# Nanobody substitutions against a flagellar sigma factor

Target, the bacterial RNA polymerase sigma factor for the flagellar operon (possibly one domain of it): MNSLYTAEGVMDKHSLWQRYVPLVRHEALRLQVRLPASVELDDLLQAGGIGLLNAVERYDALQGTAFTTYAVQRIRGAMLDELRSRDWGAAQRATQRA

Starting binder, a 122-residue nanobody: QVQLVESGGGLVQAGASLRLSCAASGSLVNARGHIMGWYRQAPGKQRELVAAISASGRTTNYADSVKGRFTISRDRAKNMVYLQMNSLKPEDTAVYYCNFLLIRTDGHYPSWGQGTQVTVSS

Computed backbone of the complex, before any changes:
């Protein structure tokens, strides 16, 4: 990843990371609604955070996709991968309609 | 807070392997909503993500330049995170930093280690 500039004209992942941490929370809450009570929000936050780090690292503005759109895809994918690695049937149902 | 101590760096020949270790301690080390990872910084370059692992150990991410060669893992009971680095190249020469990132609904809180030097000679 390397967007050319942040809003302040500085290229750093800290600014992107800080700006988009709330997106991880939003996506985790959105997914949690469809999951068993045994899945805690913190479990989704840790996984979604990995997705956001991946998005910050790999984002290519030249592809024409907005960072937010790209990041949501990476966050969701990371959370679903976490659920699949725990062998929960709920991960299958969440991917069906997500 | 979280304190991080890296070890395992050194000088090796191209093609060799190293295993880096990061010992985490402190009052927040057991918080469930965190990510640990390895970053590196070569002289004159920005610090870059190498690999990250979720608190559960189940989800990982790798920079493209290290995928297939490096493996991040953790021992949750010992609060250790490891980076197995195989097929090392001169381009991997950098200071490697352990990172603990706590993600909460109100923000995020990074902690950094002091770094361990890895030098790969051609």
């Amino acid at each position: 990843m390397n967007s050319l500039y942040t809003a302040e004209g500085v290229m750093d992942k800290h600014s992107l990371w800080q700006r988009y941490v709330p997106l991880v929370r939003h996506e985790a809450l959105r997914l949690q609604v469809r999951l068993p009570a045994s899945v805690e929000l913190d479990d989704l936050l840790q996984a979604g955070g990995i997705g956001l780090l991946n998005a910050v690292e790999r984002y290519d503005a030249l592809q024409g996709t907005a960072f937010t759109t790209y990041a949501v895809q990476r966050i969701r994918g990371a959370m679903l991968d976490e659920l699949r690695s725990r062998d929960w049937g709920a991960a299958q149902r969440a991917t069906q309609r997500a | 807070q979280v304190q991080l101590v890296e070890s395992g760096g050194g000088l090796v020949q191209a093609g060799a392997s190293l295993r880096l270790s990061c010992a985490a301690s402190g009052s927040l080390v057991n918080a469930r909503g965190h990510i640990m990872g390895w970053y590196r910084q070569a002289p004159g370059k920005q610090r870059e993500l190498v690999a990250a692992i979720s608190a559960s150990g189940r989800t990982t991410n790798y920079a493209d330049s290290v995928k297939g060669r490096f493996t991040i893992s953790r021992d949750r009971a010992k609060n250790m995170v490891y980076l197995q680095m195989n097929s090392l190249k001169p381009e991997d020469t950098a200071v490697y930093y352990c990172n603990f990132l706590l993600i909460r609904t109100d923000g995020h809180y990074p902690s950094w280690g002091q770094g361990t030097q890895v030098t790969v000679s051609s």

The site is largely helical. It includes a nonpolar stretch of the target (W17, V21, I50 and L53), the polar Q46, and charged groups such as E40, D42, E82 and R86. All three of the binder's CDR loops reach it, along with some framework residues.

All structures and binding effects here are computed estimates, not measurements. Numbering runs sequentially along each chain rather than by an antibody scheme. Substitutions are always in the binder, and each variant is built on and compared with the baseline, the best design so far.

## 1. A55L and R58K

In CDR2, A55 lies against target Q46 and hydrogen-bonds to it through the backbone, while binder R58 touches target E82, S85 and R86. For this variant, binding probably persists unchanged, and the baseline stays.

L55 keeps the contacts of alanine. K58 loses target E82 and a hydrogen bond to the backbone of target S85, but still rests on S85 and R86. Another long, positive side chain appears acceptable at 58.

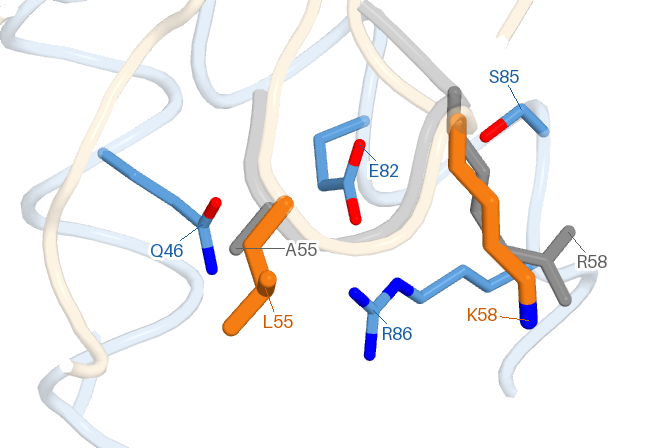
R58K and A55L near target Q46, E82, S85 and R86, with old side chains in gray, new ones in orange and target residues in blue. Each close-up shows one of several predicted models, with close polar atoms joined by dashes; the text counts only contacts that most of the models share.

## 2. I35R

I35, in CDR1, sits against target Q46, G49, I50 and L53. Probably, I35R leaves the binder holding the target far less tightly, and it is discarded.

No reliable pose emerges for this variant. A plausible reason is that the mostly nonpolar patch offers neither room for arginine nor a partner for its charge.

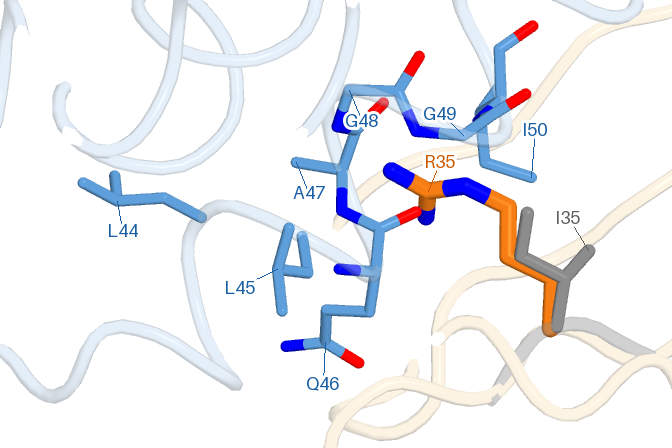
I35R, with the variant laid onto the earlier design's pose, beside target residues L44 to I50.

## 3. T105L

T105, in CDR3, touches target R25. The T105L variant is predicted to bring neither gain nor loss, so the baseline stands.

Leucine contacts target L29 and L41 instead. Such nonpolar partners suit it, but the exchange seems to offer no net advantage.

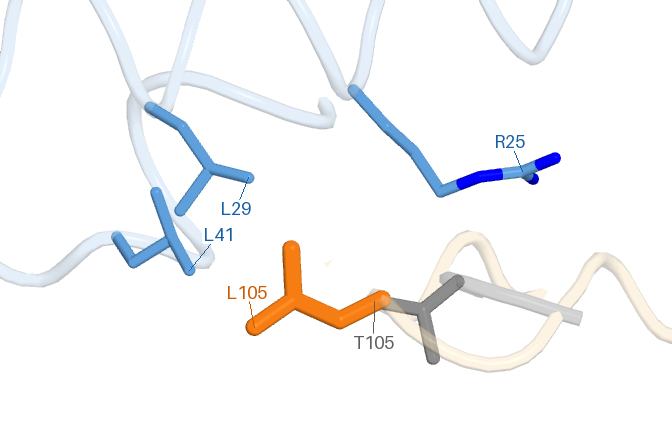
T105L with target R25, L29 and L41.

## 4. T59N and T105P

T59, in CDR2, rests on target I50 and hydrogen-bonds to target E82, while T105 touches target R25. With both substitutions, predicted affinity improves, and the pair enters the baseline.

N59 retains both contacts, and P105 meets target L41. Binder R58 gains a salt bridge to target E82, and binder Y39 reaches target H14. The amide may position CDR2 better, or proline may stiffen CDR3, but their contributions cannot be separated.

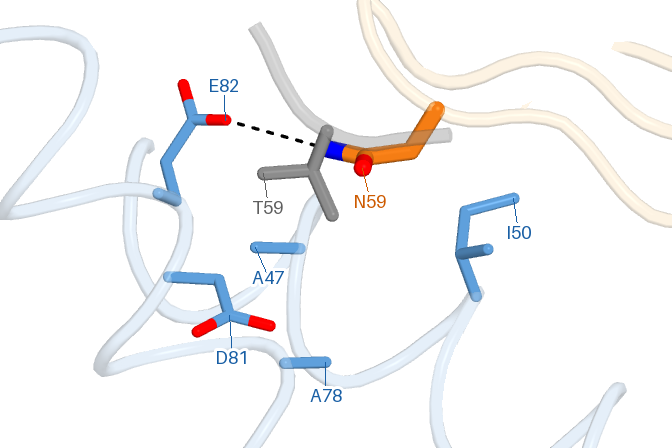
T59N among target A47, I50, A78, D81 and E82.

## 5. G107Y

G107, in CDR3, only grazes target R25. Owing to G107Y, the modelled complex strengthens greatly, and this becomes the baseline.

The pose shifts, yet tyrosine makes only slight contact with target Q18. In the framework, binder Q46 gains a hydrogen bond to the backbone of target M1, and binder L49 meets target E57, while some other contacts disappear. The ring's own contact does not explain the gain. Replacing a flexible glycine may instead favor a better loop shape.

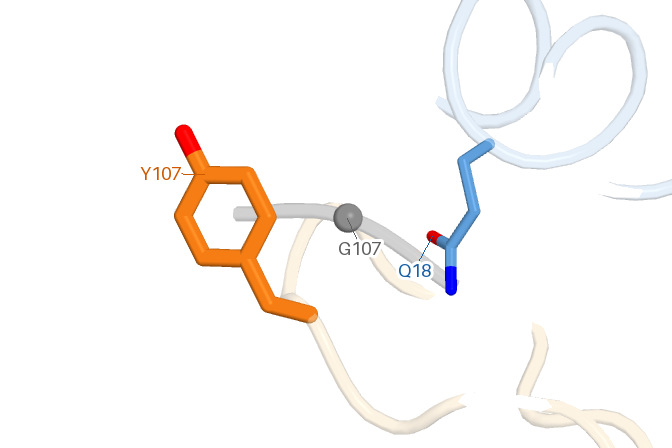
G107Y near target Q18, with the old binder laid onto the new pose.

## 6. H108D and P110A

In CDR3, the backbone of H108 hydrogen-bonds to target Q18, and P110 lies against target H14. This pair is likely a setback for binding and is not kept.

The pose moves. D108 forms a salt bridge with target R25 but lacks the backbone bond, and A110 merely brushes target H14 and Q18. The new charge pair apparently does not make up for the lost contacts, though either substitution could be responsible.

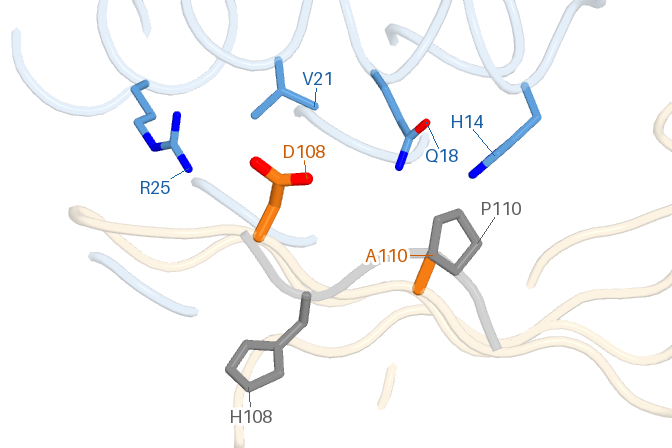
H108D and P110A near target H14, Q18, V21 and R25, with the old binder laid onto the new pose.

## 7. S54T

S54, in CDR2, touches target Q46. For the S54T variant, binding probably stays about the same, and serine remains.

Threonine keeps that contact and also reaches target I50, so there seems to be room for an extra methyl group. Binder Q46 loses target M1, which suggests that this framework contact is dispensable.

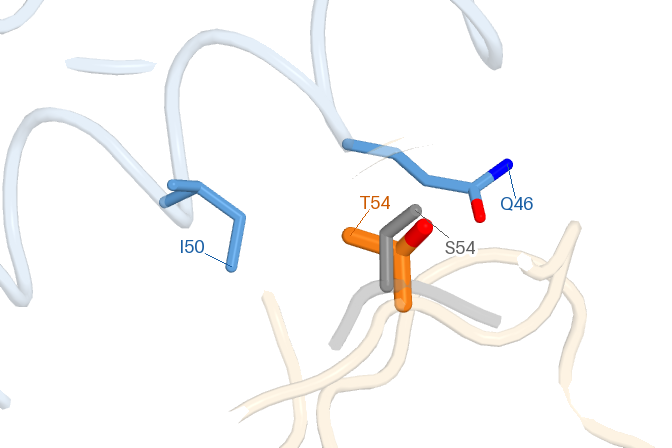
S54T with target Q46 and I50.

## 8. N61S and I103T

N61, in CDR2, touches target N54, and I103, in CDR3, rests on target W17 and Q46. Probably, these substitutions leave the binder holding about as tightly, and neither is adopted.

S61 hydrogen-bonds to target N54, while T103 only skims target W17, V21 and L45. A polar gain may offset looser packing, or both positions may simply be tolerant.

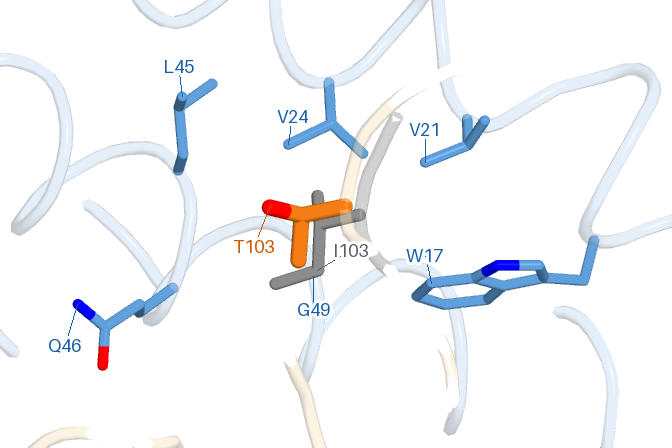
I103T among target W17, V21, V24, L45, Q46 and G49.

## 9. L101A and D106S

In CDR3, L101 lies against target W17 and L53, whereas D106 has no stable target contact. The variant is predicted to bind worse and is dropped.

A101 loses target L53 and scarcely reaches W17, and S106 still has no stable partner. Lost nonpolar packing at 101 is the likelier cause, although D106S could affect the loop indirectly.

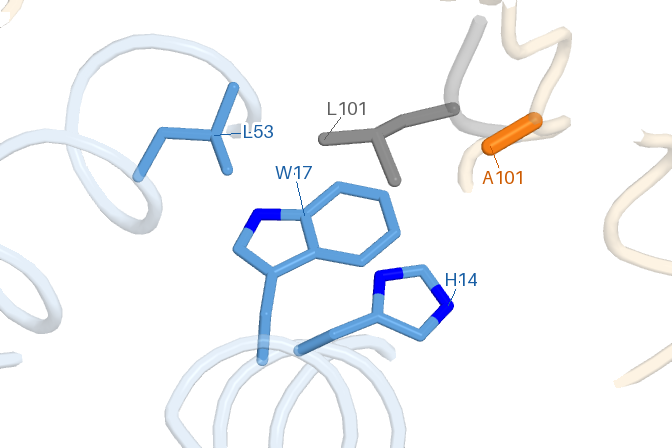
L101A with target H14, W17 and L53.

## 10. N59L

N59 now touches target A47 and I50 and hydrogen-bonds to target E82. With N59L, predicted affinity worsens sharply, so asparagine stays.

Leucine preserves the packing but cannot make the hydrogen bond. A similarly sized nonpolar group probably leaves the target's carboxylate short of a partner.

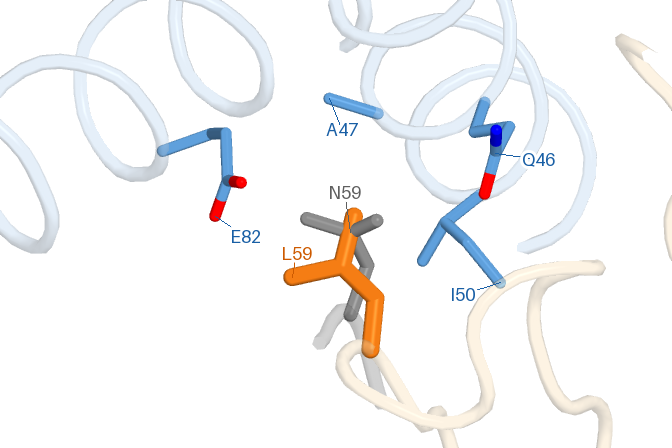
N59L with target Q46, A47, I50 and E82.

## 11. R58D

Binder R58 forms a salt bridge with target E82, hydrogen-bonds to target S85 and lies against the similarly charged target R86. Owing to R58D, the modelled complex weakens greatly, and the variant is set aside.

Aspartate loses these contacts and places a negative charge near target E82, and the pose shifts. Repulsion and shorter reach probably both contribute. The nearby target R86 does not appear to make an acid welcome here.

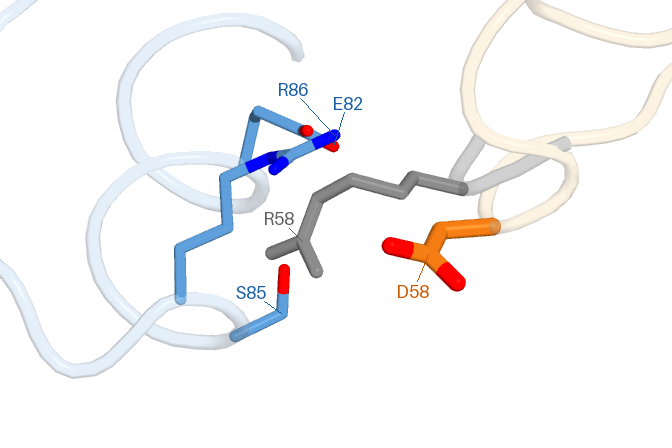
R58D with target E82, S85 and R86.

## 12. R32Y

R32, in CDR1, forms salt bridges with target E40 and D42 and a backbone hydrogen bond to target Q46. R32Y is likely a wash for binding, and arginine is retained.

Tyrosine makes only marginal contact with target D42. The lost salt bridges may be worth little because water competes for these charged groups.

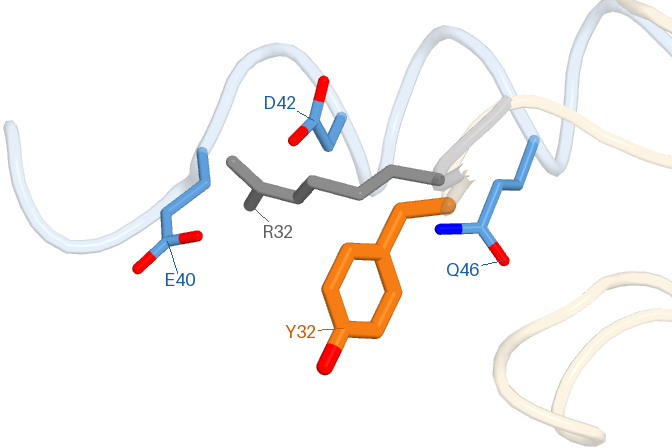
R32Y with target E40, D42 and Q46.

## 13. N59K

N59 sits on target A47 and I50, with its hydrogen bond to target E82. For the N59K variant, binding probably deteriorates severely, and the baseline is unchanged.

Lysine touches target I50 and A78 and forms a salt bridge with target D81, but gives up A47 and E82. Its longer chain seems to overshoot the place that asparagine fits, despite finding an opposite charge.

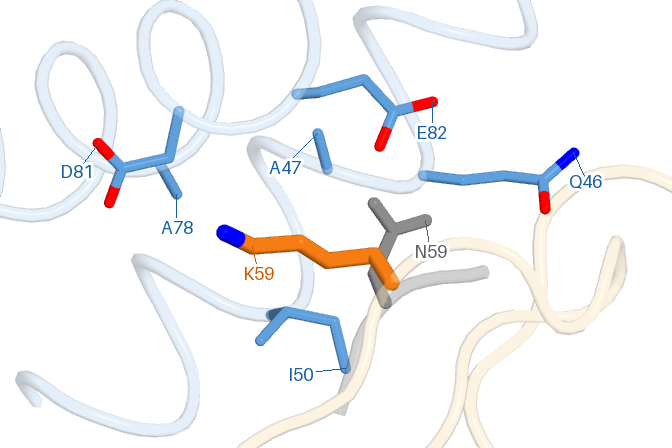
N59K among target Q46, A47, I50, A78, D81 and E82.

## 14. N59T and P105T

These substitutions restore the starting residues where N59 contacts target A47, I50 and E82 and P105 now touches target P22. Probably, they leave the binder attached far less tightly, and they are not carried forward.

T59 still hydrogen-bonds to target E82 but loses A47, and T105 returns to target R25. Binder R58 also loses its hydrogen bond to target S85. The result supports the N59 and P105 pair without isolating either, and shows that bonding to E82 does not by itself preserve the predicted affinity.

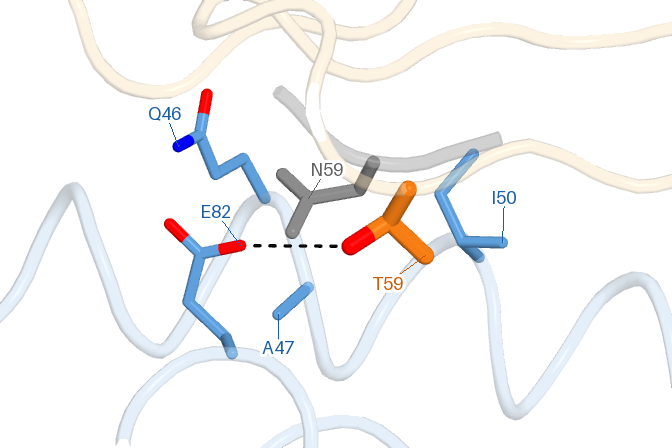
N59T with target Q46, A47, I50 and E82.

## 15. A52N and R58Y

A52, in CDR2, lightly touches target I50 and L53, while binder R58 engages target E82, S85 and R86. The variant is expected to bind far worse and is dropped.

N52 remains at the edge of the same residues. Y58 lies against all of arginine's partners but makes neither the salt bridge nor the hydrogen bond. Alongside the lysine and aspartate variants, this suggests a preference for positive charge at 58, although a polar N52 beside the nonpolar patch may also carry a cost.

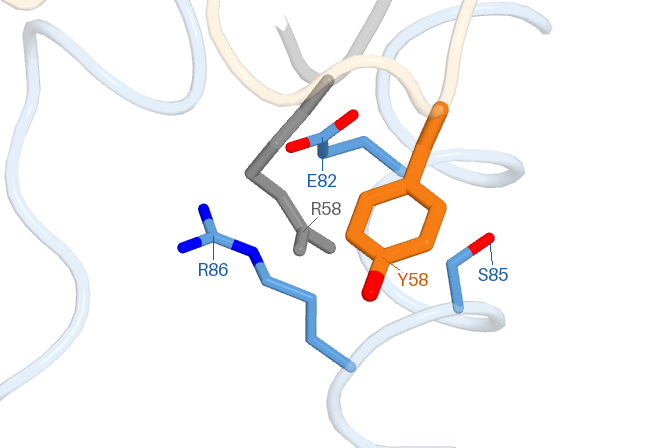
R58Y with target E82, S85 and R86.

## 16. Y107T and Y109S

In CDR3, Y107 grazes target Q18 and Y109 grazes target H14. With both replaced, predicted affinity improves, and this variant becomes the baseline.

Neither new residue has a stable target contact. Binder P105 gains target V21, while binder I35 and I103 lose target W17. These contacts do not clearly explain the improvement, though smaller side chains may let the loop settle differently. An aromatic ring at 107 is evidently not required in this context.

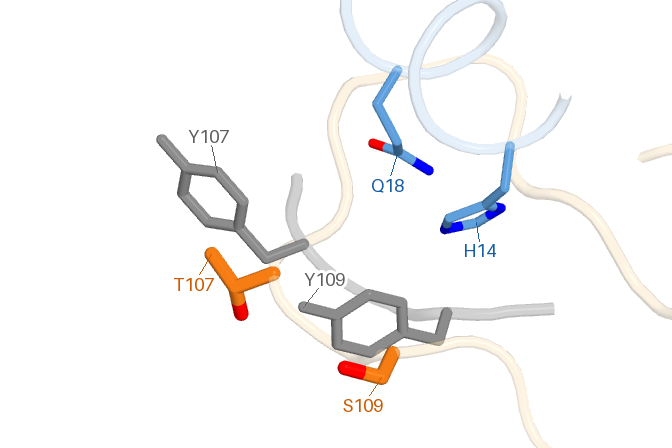
Y107T and Y109S near target H14 and Q18.

## 17. A55T and L101P

The backbone of A55 hydrogen-bonds to target Q46, and L101 rests on target W17 and L53. Owing to this pair, the modelled complex weakens greatly, and the baseline stays.

T55 adds a hydrogen bond to target Q46, but binder R32 and S56 lose their backbone bonds to it. P101 keeps target W17 and loses L53, as alanine did. Proline may also distort the start of CDR3, but either substitution could drive the decline.

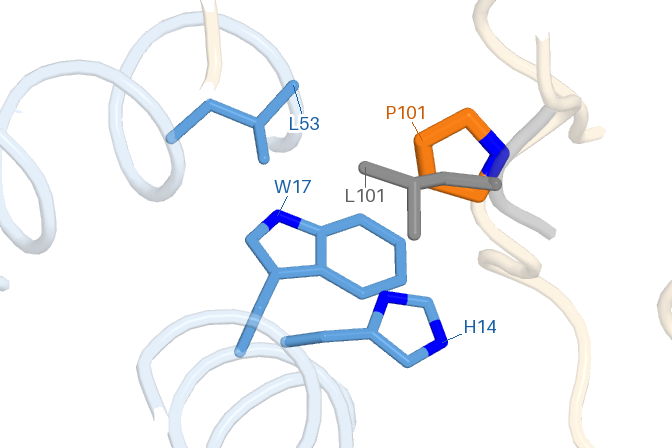
L101P with target H14, W17 and L53.

## The resulting design

Variant 16 is the best design overall: QVQLVESGGGLVQAGASLRLSCAASGSLVNARGHIMGWYRQAPGKQRELVAAISASGRNTNYADSVKGRFTISRDRAKNMVYLQMNSLKPEDTAVYYCNFLLIRPDTHSPSWGQGTQVTVSS

It differs from the start by T59N, T105P, G107T and Y109S. It is predicted to bind far better, and its interface is modelled with confidence.

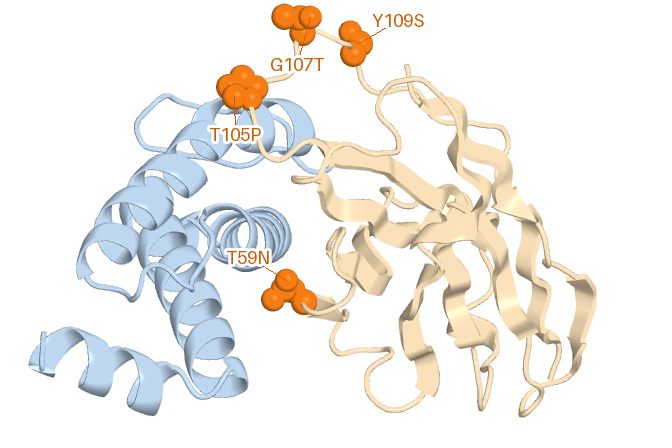
The whole final complex, with the target in pale blue, the binder in pale orange and side chains that differ from the start as orange spheres.

## What this target wants from a binder

The predictions favor nonpolar side chains over target W17, G49, I50 and L53, supplied here by binder I35 and L101. They argue against arginine at 35. Alanine and proline at 101 also look unfavorable, though each is tested only alongside another substitution.

Near target E82, they favor a long, positive side chain at binder position 58 and a compact hydrogen-bond donor at 59, preferably asparagine. Aspartate and probably tyrosine are best avoided at 58, as are leucine and lysine at 59. Target Q46 is held largely by backbone hydrogen bonds from binder R32, A55 and S56, so loop geometry there seems worth preserving.

In CDR3, the predictions favor P105 in combination with N59, small polar residues at 107 and 109 together, and retention of the H108 and P110 pair. Binder positions 32, 54, 61 and 103 tolerate the substitutions tried. Overall, side-chain fit and loop shape appear to be better guides than simply adding salt bridges.